# Case study: an antibody Fv against a YkuS family protein

The starting design is an antibody Fv that sits across two helices and the neighbouring loops of a YkuS family protein from Bacillota. Structures and outcomes alike come from computational prediction, with no laboratory measurement behind them.

Target: MAKKIAVEENLTGLRELLRKQGYTVVNPGGDENVLAMVITGLDNNTMNMQDITTKVPVIDAAGKTPDQILARIRELG

Starting design: VH: EVQLQQSGAELVRPGASVKLSCTASGFTITNSFMHWVKQRPEQGLEWIGRIYPRNGDTRYAPKFQDKATITADTSSNTAYLQLSSLTSEDTAVYYCTRSGVSLLAGEAYWGQGTTLTVSS VL: DIQMTQTTSSLSASLGDRVTISCRASQDIFNFLNWYQQKPDGTVKLLIYYASSLDSGVPSRFSGSGSGTDYSLTISNLEQEDIATYFCQQYFSETLTFGGGTKLEIK

The predicted pose of the binder on its target:
């Protein structure tokens, strides 16, 4: 069963990477049961954060390479 | 407009240390990867390492781990490369370059380069 | 580390030609690849990011293609200003690596 990852729409390269690794990629802000959420700028207040669920681990993509993000997602599931 | 202004050419003796600087304008370095790249004459580009100035996190290519120290000063919007125990193999042009805080590389900018000559 | 290989170190072509510069990665880099142009005066500019996306202000005669381990930069209708050295660079991993470069001359 494919695990779901929420990823910001503008992170198109990361979305494609995760799909190629077998994950189902969805947009943030849905009421979906996801393994993790990947967004940019969580800690500098440049994003609208009102619609982001707090029930799942949040990975800030800022300052990270694609393989770092993939490694962290693999640790979660 | 984004600019990376690097310090001027350096002529130094073997065994000494040098500190090169790269000052940004048009953006604040806090939320950017700031990288250093080495280019020897007629050779390719070698990535030295980078810093993420927000938290000071650094990463170095293994070859440069004992040669280079990268620092940043967010108050002056400047990144630094310190090279130690200089030898003739350190003679090169050194570039600073910026990449954004996301996986999108569409905002990569390069400084003009700093020539370092190590000569006895 | 991910090794990036540009097997052609120099290339001669005529004005108006189409040329293709190849770049091979030692492992899948999932299109996380940039192409840079270094002019003879040392100025470096980004041409292509994410394997095929044209950076702002870059002429449309430049294009990038490829996937997996094999990538290409194509320059159509060569112009005098295209005299430069072209580098690929992967940014999939924490240790960034460059290809050895391909020097383009117009003859």

Numbering runs sequentially along each chain, not by an antibody convention.

Light-chain F30, F32, Y50 and F92 spread their rings over target G13, E16, L17, K20, P66 and D67. Beside them, light-chain D28 forms a salt bridge with target K20, and light-chain E94 hydrogen-bonds to target Q68. Heavy-chain F33, Y52 and V101 cover the target loop at A62 and G63, while heavy-chain L103 lies against target L14, T65, P66 and I69.

## 1. Heavy-chain Y52N and light-chain F92H

Heavy-chain Y52 rests on target G63. Light-chain F92 touches target L17, P66 and D67, with a backbone-to-backbone hydrogen bond to D67. Computed binding falls sharply, and the starting design stays. The mutant cannot be placed reliably. Smaller, more polar side chains may cover these surfaces poorly, but either edit could be responsible.

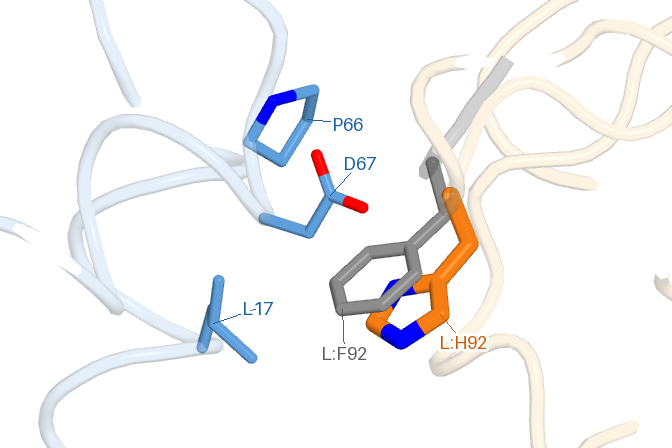
Light-chain F92H, overlaid on the earlier pose, near target L17, P66 and D67, with the old side chain gray, the new one orange and the target blue. These views use one predicted model apiece and draw its polar contacts as dashes; the text goes by what most predictions agree on, which may be fewer bonds.

## 2. Light-chain Y50S and F92W

Light-chain Y50 lies over target G13 and E16 and hydrogen-bonds to E16, while light-chain F92 covers target L17, P66 and D67. This mutant underperforms the starting design in silico and is dropped. Its position on the target is uncertain. Serine may be too short to replace the tyrosine, or tryptophan too bulky for its site.

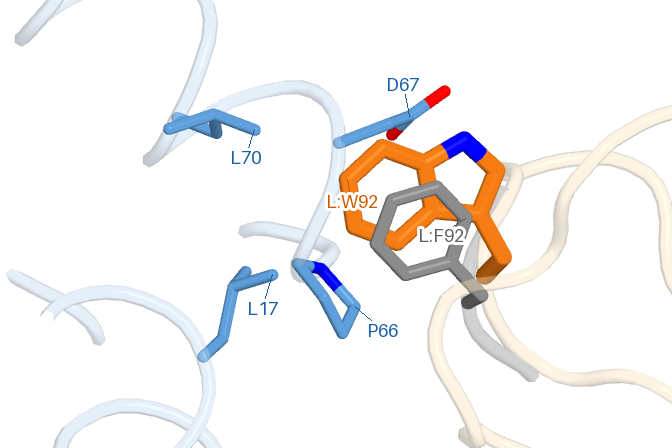
Light-chain F92W beside target L17, P66, D67 and L70.

## 3. Heavy-chain E107P and light-chain E94Y

Heavy-chain E107 has no stable contact with the target. Light-chain E94 hydrogen-bonds to target Q68 but lies near the like charge of target D67. The pair is predicted to be severely damaging and is discarded. No dependable pose emerges. Any relief of repulsion may be outweighed by loss of the hydrogen bond, or by proline distorting the third heavy-chain loop.

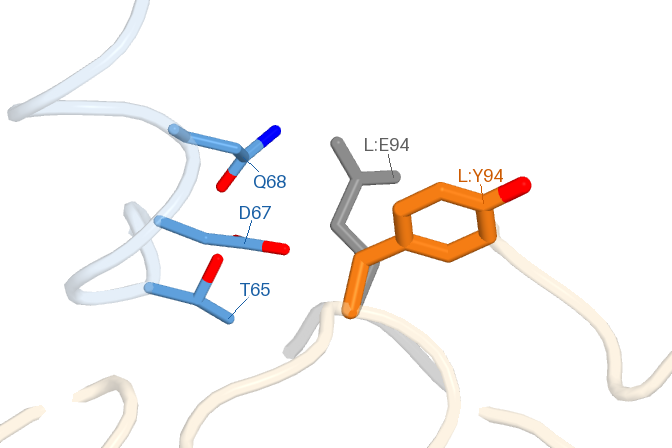
Light-chain E94Y, superimposed on the earlier pose, with target T65, D67 and Q68.

## 4. Light-chain F30Y and F92Y

Both phenylalanines touch target L17, with light-chain F30 also reaching target K20 and light-chain F92 reaching target P66 and D67. The mutant is predicted to improve binding and becomes the best design so far.

Light-chain Y30 stays on target L17 and exchanges its packing on K20 for a hydrogen bond to target Q21. Light-chain Y92 retains every earlier contact. Tyrosine plausibly suits a greasy patch with a polar rim, since it keeps the ring and adds a hydroxyl. Neither edit is tested alone.

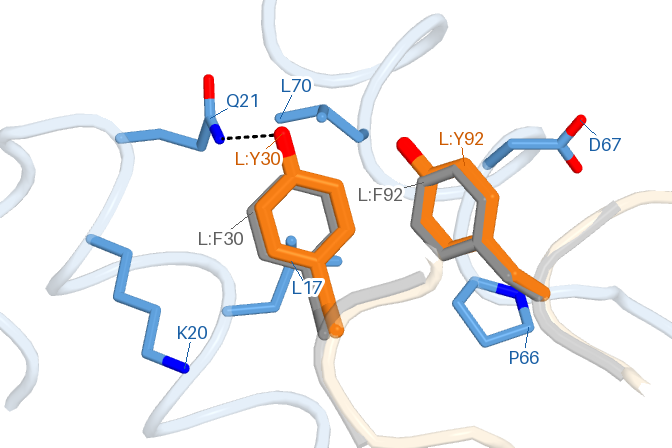
Light-chain F30Y and F92Y among target L17, K20, Q21, P66 and D67.

## 5. Heavy-chain Y52F

In the best design so far, heavy-chain Y52 only grazes target A62. Removing its hydroxyl is predicted to be tolerated, with binding about unchanged, and the edit is not adopted. The phenylalanine settles against target A62 and G63, suggesting that the hydroxyl contributes little here.

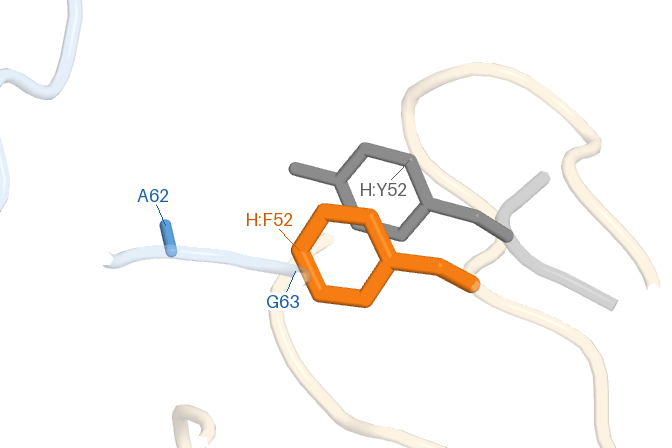
Heavy-chain Y52F next to target A62 and G63.

## 6. Heavy-chain G100N and light-chain S53N

Neither original residue makes lasting contact with the target. Computed binding goes up, and both edits join the best design so far.

The asparagines also stay clear of the target, but heavy-chain Y52 now packs against target A62 and heavy-chain V101 against target G63. Replacing a flexible glycine may steady the loop that carries V101, although the light-chain edit could equally contribute.

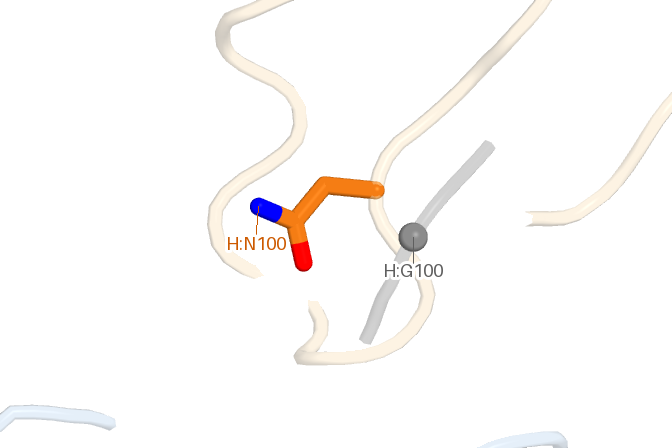
Heavy-chain G100N, with no target residue near enough to show.

## 7. Light-chain F32M

Light-chain F32 spans target G13, L17 and P66, linking the two helices. The methionine mutant is a far poorer predicted binder and is set aside. It has no trustworthy pose. Hydrophobicity alone seems insufficient: a flat ring can lie over glycine and against proline in a way a flexible chain probably cannot.

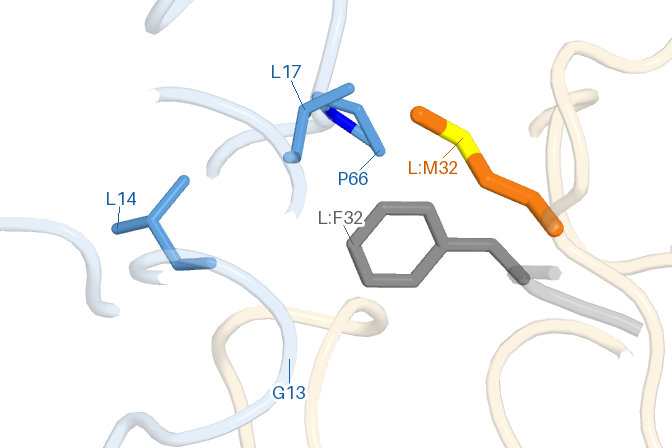
Light-chain F32M with target G13, L14, L17 and P66.

## 8. Light-chain F32Y and S93H

Light-chain F32 sits on target G13, L17 and P66, while light-chain S93 just brushes target T65 and D67. Together the edits are predicted to impair binding greatly, and neither is kept.

Light-chain Y32 hydrogen-bonds to the backbone of target G13 and L14 but leaves L17, and light-chain H93 presses on target D67. The contacts of heavy-chain Y52 with target A62 and heavy-chain V101 with target G63 disappear, so the new interactions may come at the cost of the wider fit.

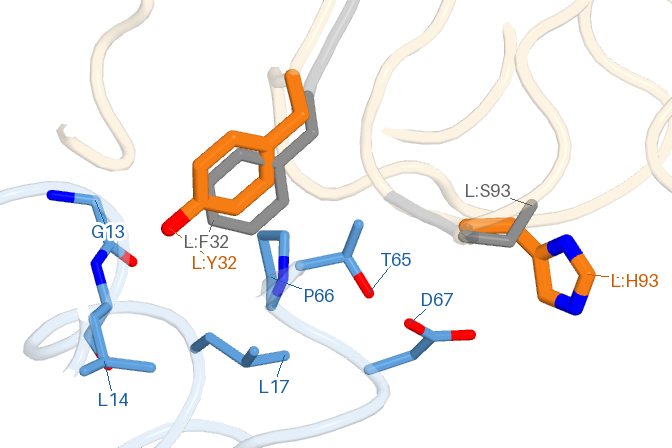
Light-chain F32Y and S93H around target G13, L14, L17, T65, P66 and D67.

## 9. Light-chain F32Y

Here the ring touching target G13, L17 and P66 gains a hydroxyl with no accompanying edit. The mutant underperforms in silico, so phenylalanine stays.

The tyrosine hydrogen-bonds to the backbone of target L14 and again loses L17, while heavy-chain Y52 leaves target A62. Accommodating the hydroxyl probably displaces the ring. The larger predicted loss in mutant 8 suggests that light-chain S93H adds its own penalty in that pairing.

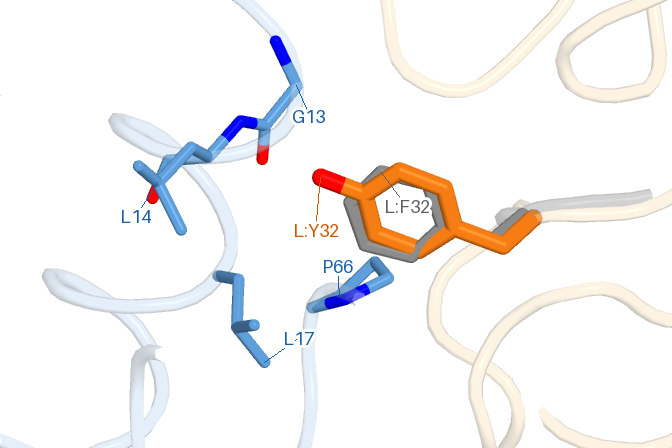
Light-chain F32Y facing target G13, L14, L17 and P66.

## 10. Heavy-chain F33L

Heavy-chain F33 rests against target G63. Leucine is predicted to be advantageous and is carried into the best design so far.

It keeps that contact while its neighbours rearrange. Heavy-chain R50 gains a hydrogen bond to the target G63 backbone, and heavy-chain L104 reaches target L11 and L14. Heavy-chain Y52 and V101 stop packing on target G63, and heavy-chain L103 leaves target L14. The smaller side chain may give the target loop room to seat more favorably.

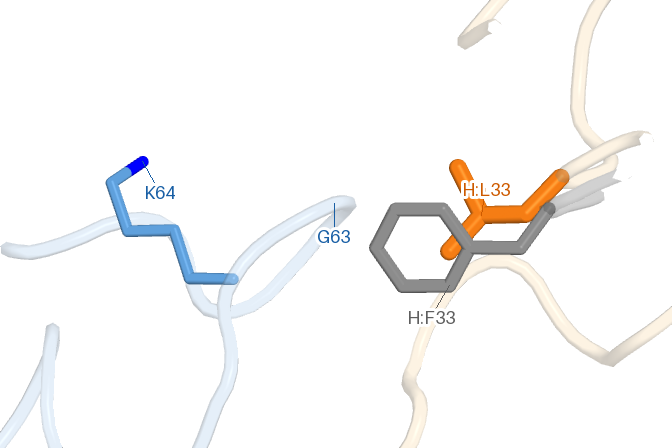
Heavy-chain F33L beside target G63 and K64.

## 11. Heavy-chain N31F and light-chain Y91W

Heavy-chain N31 has no steady partner on the target, and light-chain Y91 only skims target T65 and P66. Computed binding drops steeply, and the mutant is discarded. Both replacements leave those contacts as they were, so the contacts do not explain the loss.

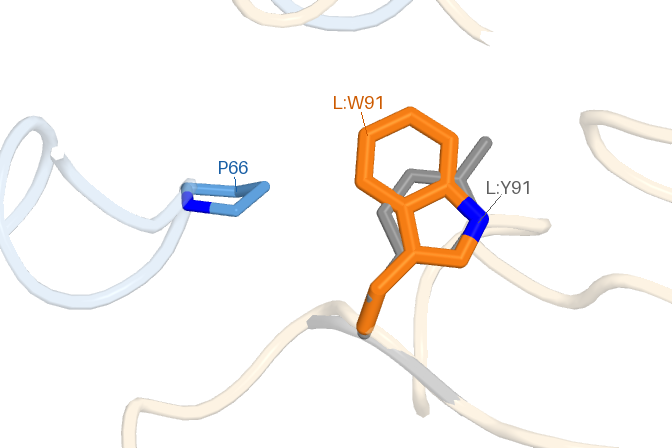
Light-chain Y91W near target P66.

## 12. Light-chain Y50R and S93A

Light-chain Y50 packs on target G13 and E16 and hydrogen-bonds to E16. Light-chain S93 lightly touches target T65 and D67. The mutant is a much poorer predicted binder and goes no further.

Despite its complementary charge, the arginine loses target E16, hydrogen-bonding to target T12 and remaining on G13. The alanine keeps the same faint contacts. Loss of the tyrosine is the likelier cause, though it is not isolated.

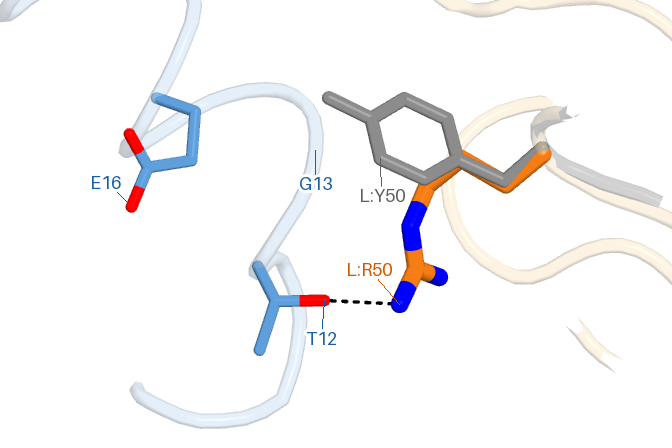
Light-chain Y50R with target T12, G13 and E16.

## 13. Heavy-chain I29L and light-chain E94L

Heavy-chain I29 makes no persistent target contact, whereas light-chain E94 leans on target Q68 and hydrogen-bonds to it. The pair is predicted to be strongly damaging and is not retained. The pose becomes uncertain. Leucine cannot form the side-chain hydrogen bond, a plausible cost, but the heavy-chain edit may also disturb its own loop.

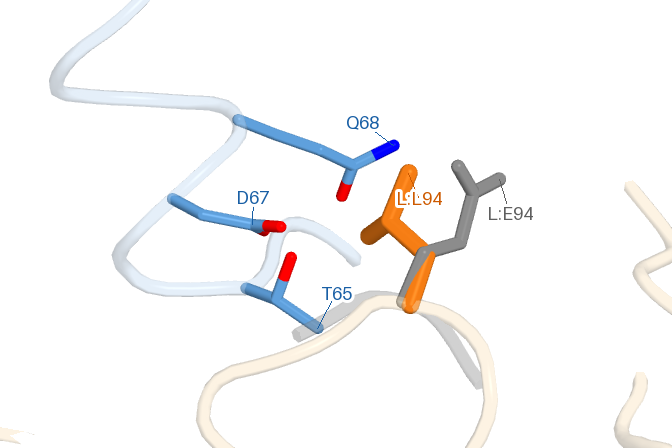
Light-chain E94L, laid over the earlier pose, with target T65, D67 and Q68.

## 14. Light-chain D28Y

Light-chain D28 forms the salt bridge with target K20. Computed binding goes down, and aspartate stays. The tyrosine finds no stable contact, which suggests that the charge pair is useful and that a ring does not replace it.

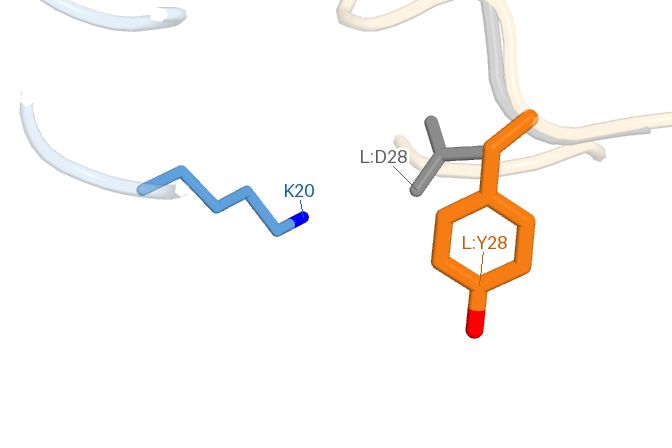
Light-chain D28Y and target K20.

## 15. Light-chain F32I and Y92R

Both rings touch target L17 and P66, with light-chain F32 also on target G13 and light-chain Y92 on target D67. The mutant underperforms by a wide margin in silico and is dropped. No reliable placement results. Removing both rings probably dismantles the central packing, and arginine's possible attraction to target D67 brings no apparent rescue.

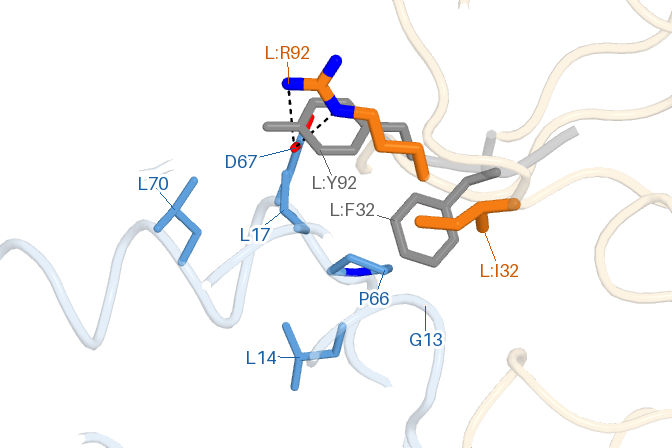
Light-chain F32I and Y92R near target G13, L17, P66 and D67.

## 16. Heavy-chain R54I and L103Q

Heavy-chain R54 grazes target L42, and heavy-chain L103 by now packs only on target T65. The edits are predicted to be tolerated, with no clear change in binding, and are not taken up. The isoleucine brushes target D43, and the glutamine skims target G63, K64 and T65. Both positions appear peripheral in this design.

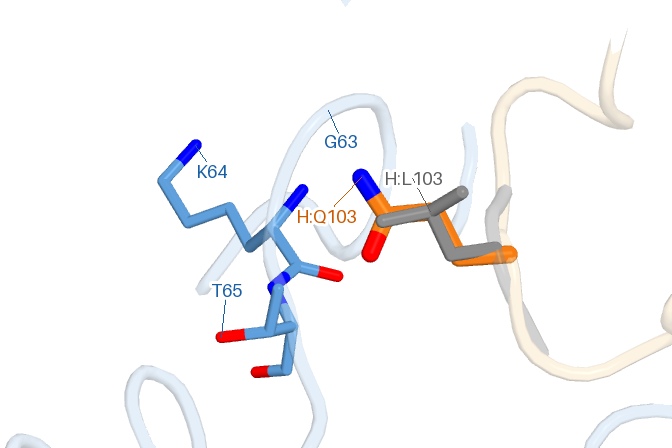
Heavy-chain L103Q alongside target G63, K64 and T65.

## 17. Heavy-chain N31F and L103E

Heavy-chain N31 has no firm hold on the target, and heavy-chain L103 lies on target T65. This mutant is predicted to impair binding severely and is set aside. Its pose is unresolved. Since glutamine is tolerated at heavy-chain 103 in mutant 16, the negative charge may be costly. However, heavy-chain N31F also appears in mutant 11 and could account for both losses.

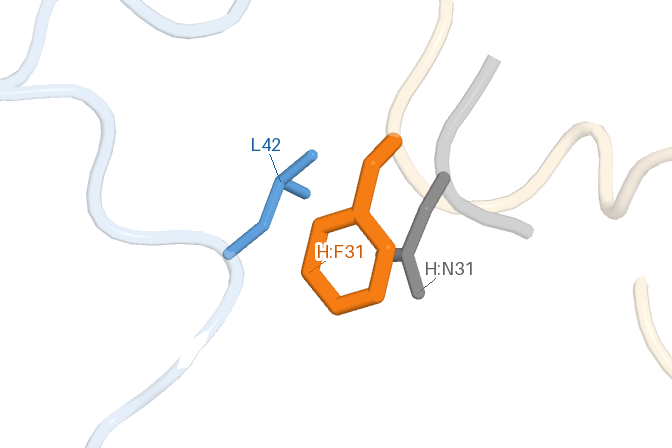
Heavy-chain N31F, overlaid on the earlier pose, near target L42.

## What this target wants from a binder

The best design overall is mutant 10, which carries heavy-chain F33L and G100N with light-chain F30Y, S53N and F92Y. It is a far better predicted binder than the starting design, and its interface is modelled with confidence.

Final design: VH: EVQLQQSGAELVRPGASVKLSCTASGFTITNSLMHWVKQRPEQGLEWIGRIYPRNGDTRYAPKFQDKATITADTSSNTAYLQLSSLTSEDTAVYYCTRSNVSLLAGEAYWGQGTTLTVSS VL: DIQMTQTTSSLSASLGDRVTISCRASQDIYNFLNWYQQKPDGTVKLLIYYASNLDSGVPSRFSGSGSGTDYSLTISNLEQEDIATYFCQQYYSETLTFGGGTKLEIK

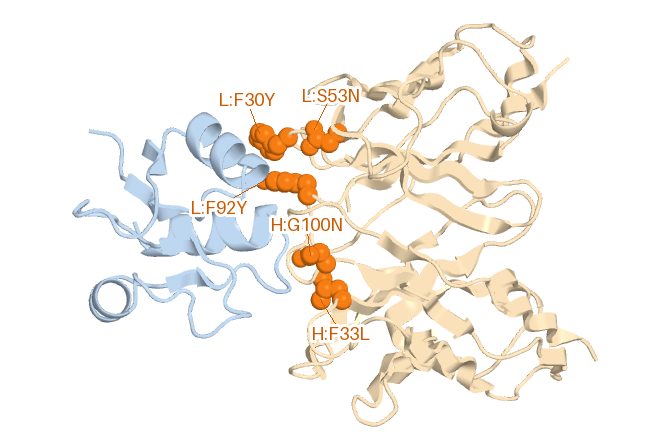
The final complex, with the target pale blue, the binder pale orange and side chains that differ from the start as orange spheres.

The predictions favor an aromatic cluster over target G13, L17 and P66. The clearest preference is phenylalanine at light-chain 32, where methionine and tyrosine each lower computed binding. Tyrosines at light-chain 30 and 92 are favored as a pair. In the final model, light-chain Y30 lies on target L17 and K20 without the earlier bond to Q21, so that bond may not be essential.

Around the cluster, the predictions favor an acid at light-chain 28 for target K20. With less certainty, they favor tyrosine at light-chain 50 for target E16 and glutamate at light-chain 94 for target Q68.

At the target loop around A62 and G63, they favor leucine over phenylalanine at heavy-chain 33 and accept tyrosine or phenylalanine at heavy-chain 52. Heavy-chain R50 and V101 hydrogen-bond to the target G63 backbone, while heavy-chain L104 covers target L11, L14 and P66. The asparagines at heavy-chain 100 and light-chain 53 seem to help indirectly, as a pair.

The predictions argue against removing the central rings, adding a hydroxyl at light-chain 32 or breaking the salt bridge. Phenylalanine at heavy-chain 31, glutamate at heavy-chain 103 and proline at heavy-chain 107 also warrant caution, though each is tested only alongside another edit.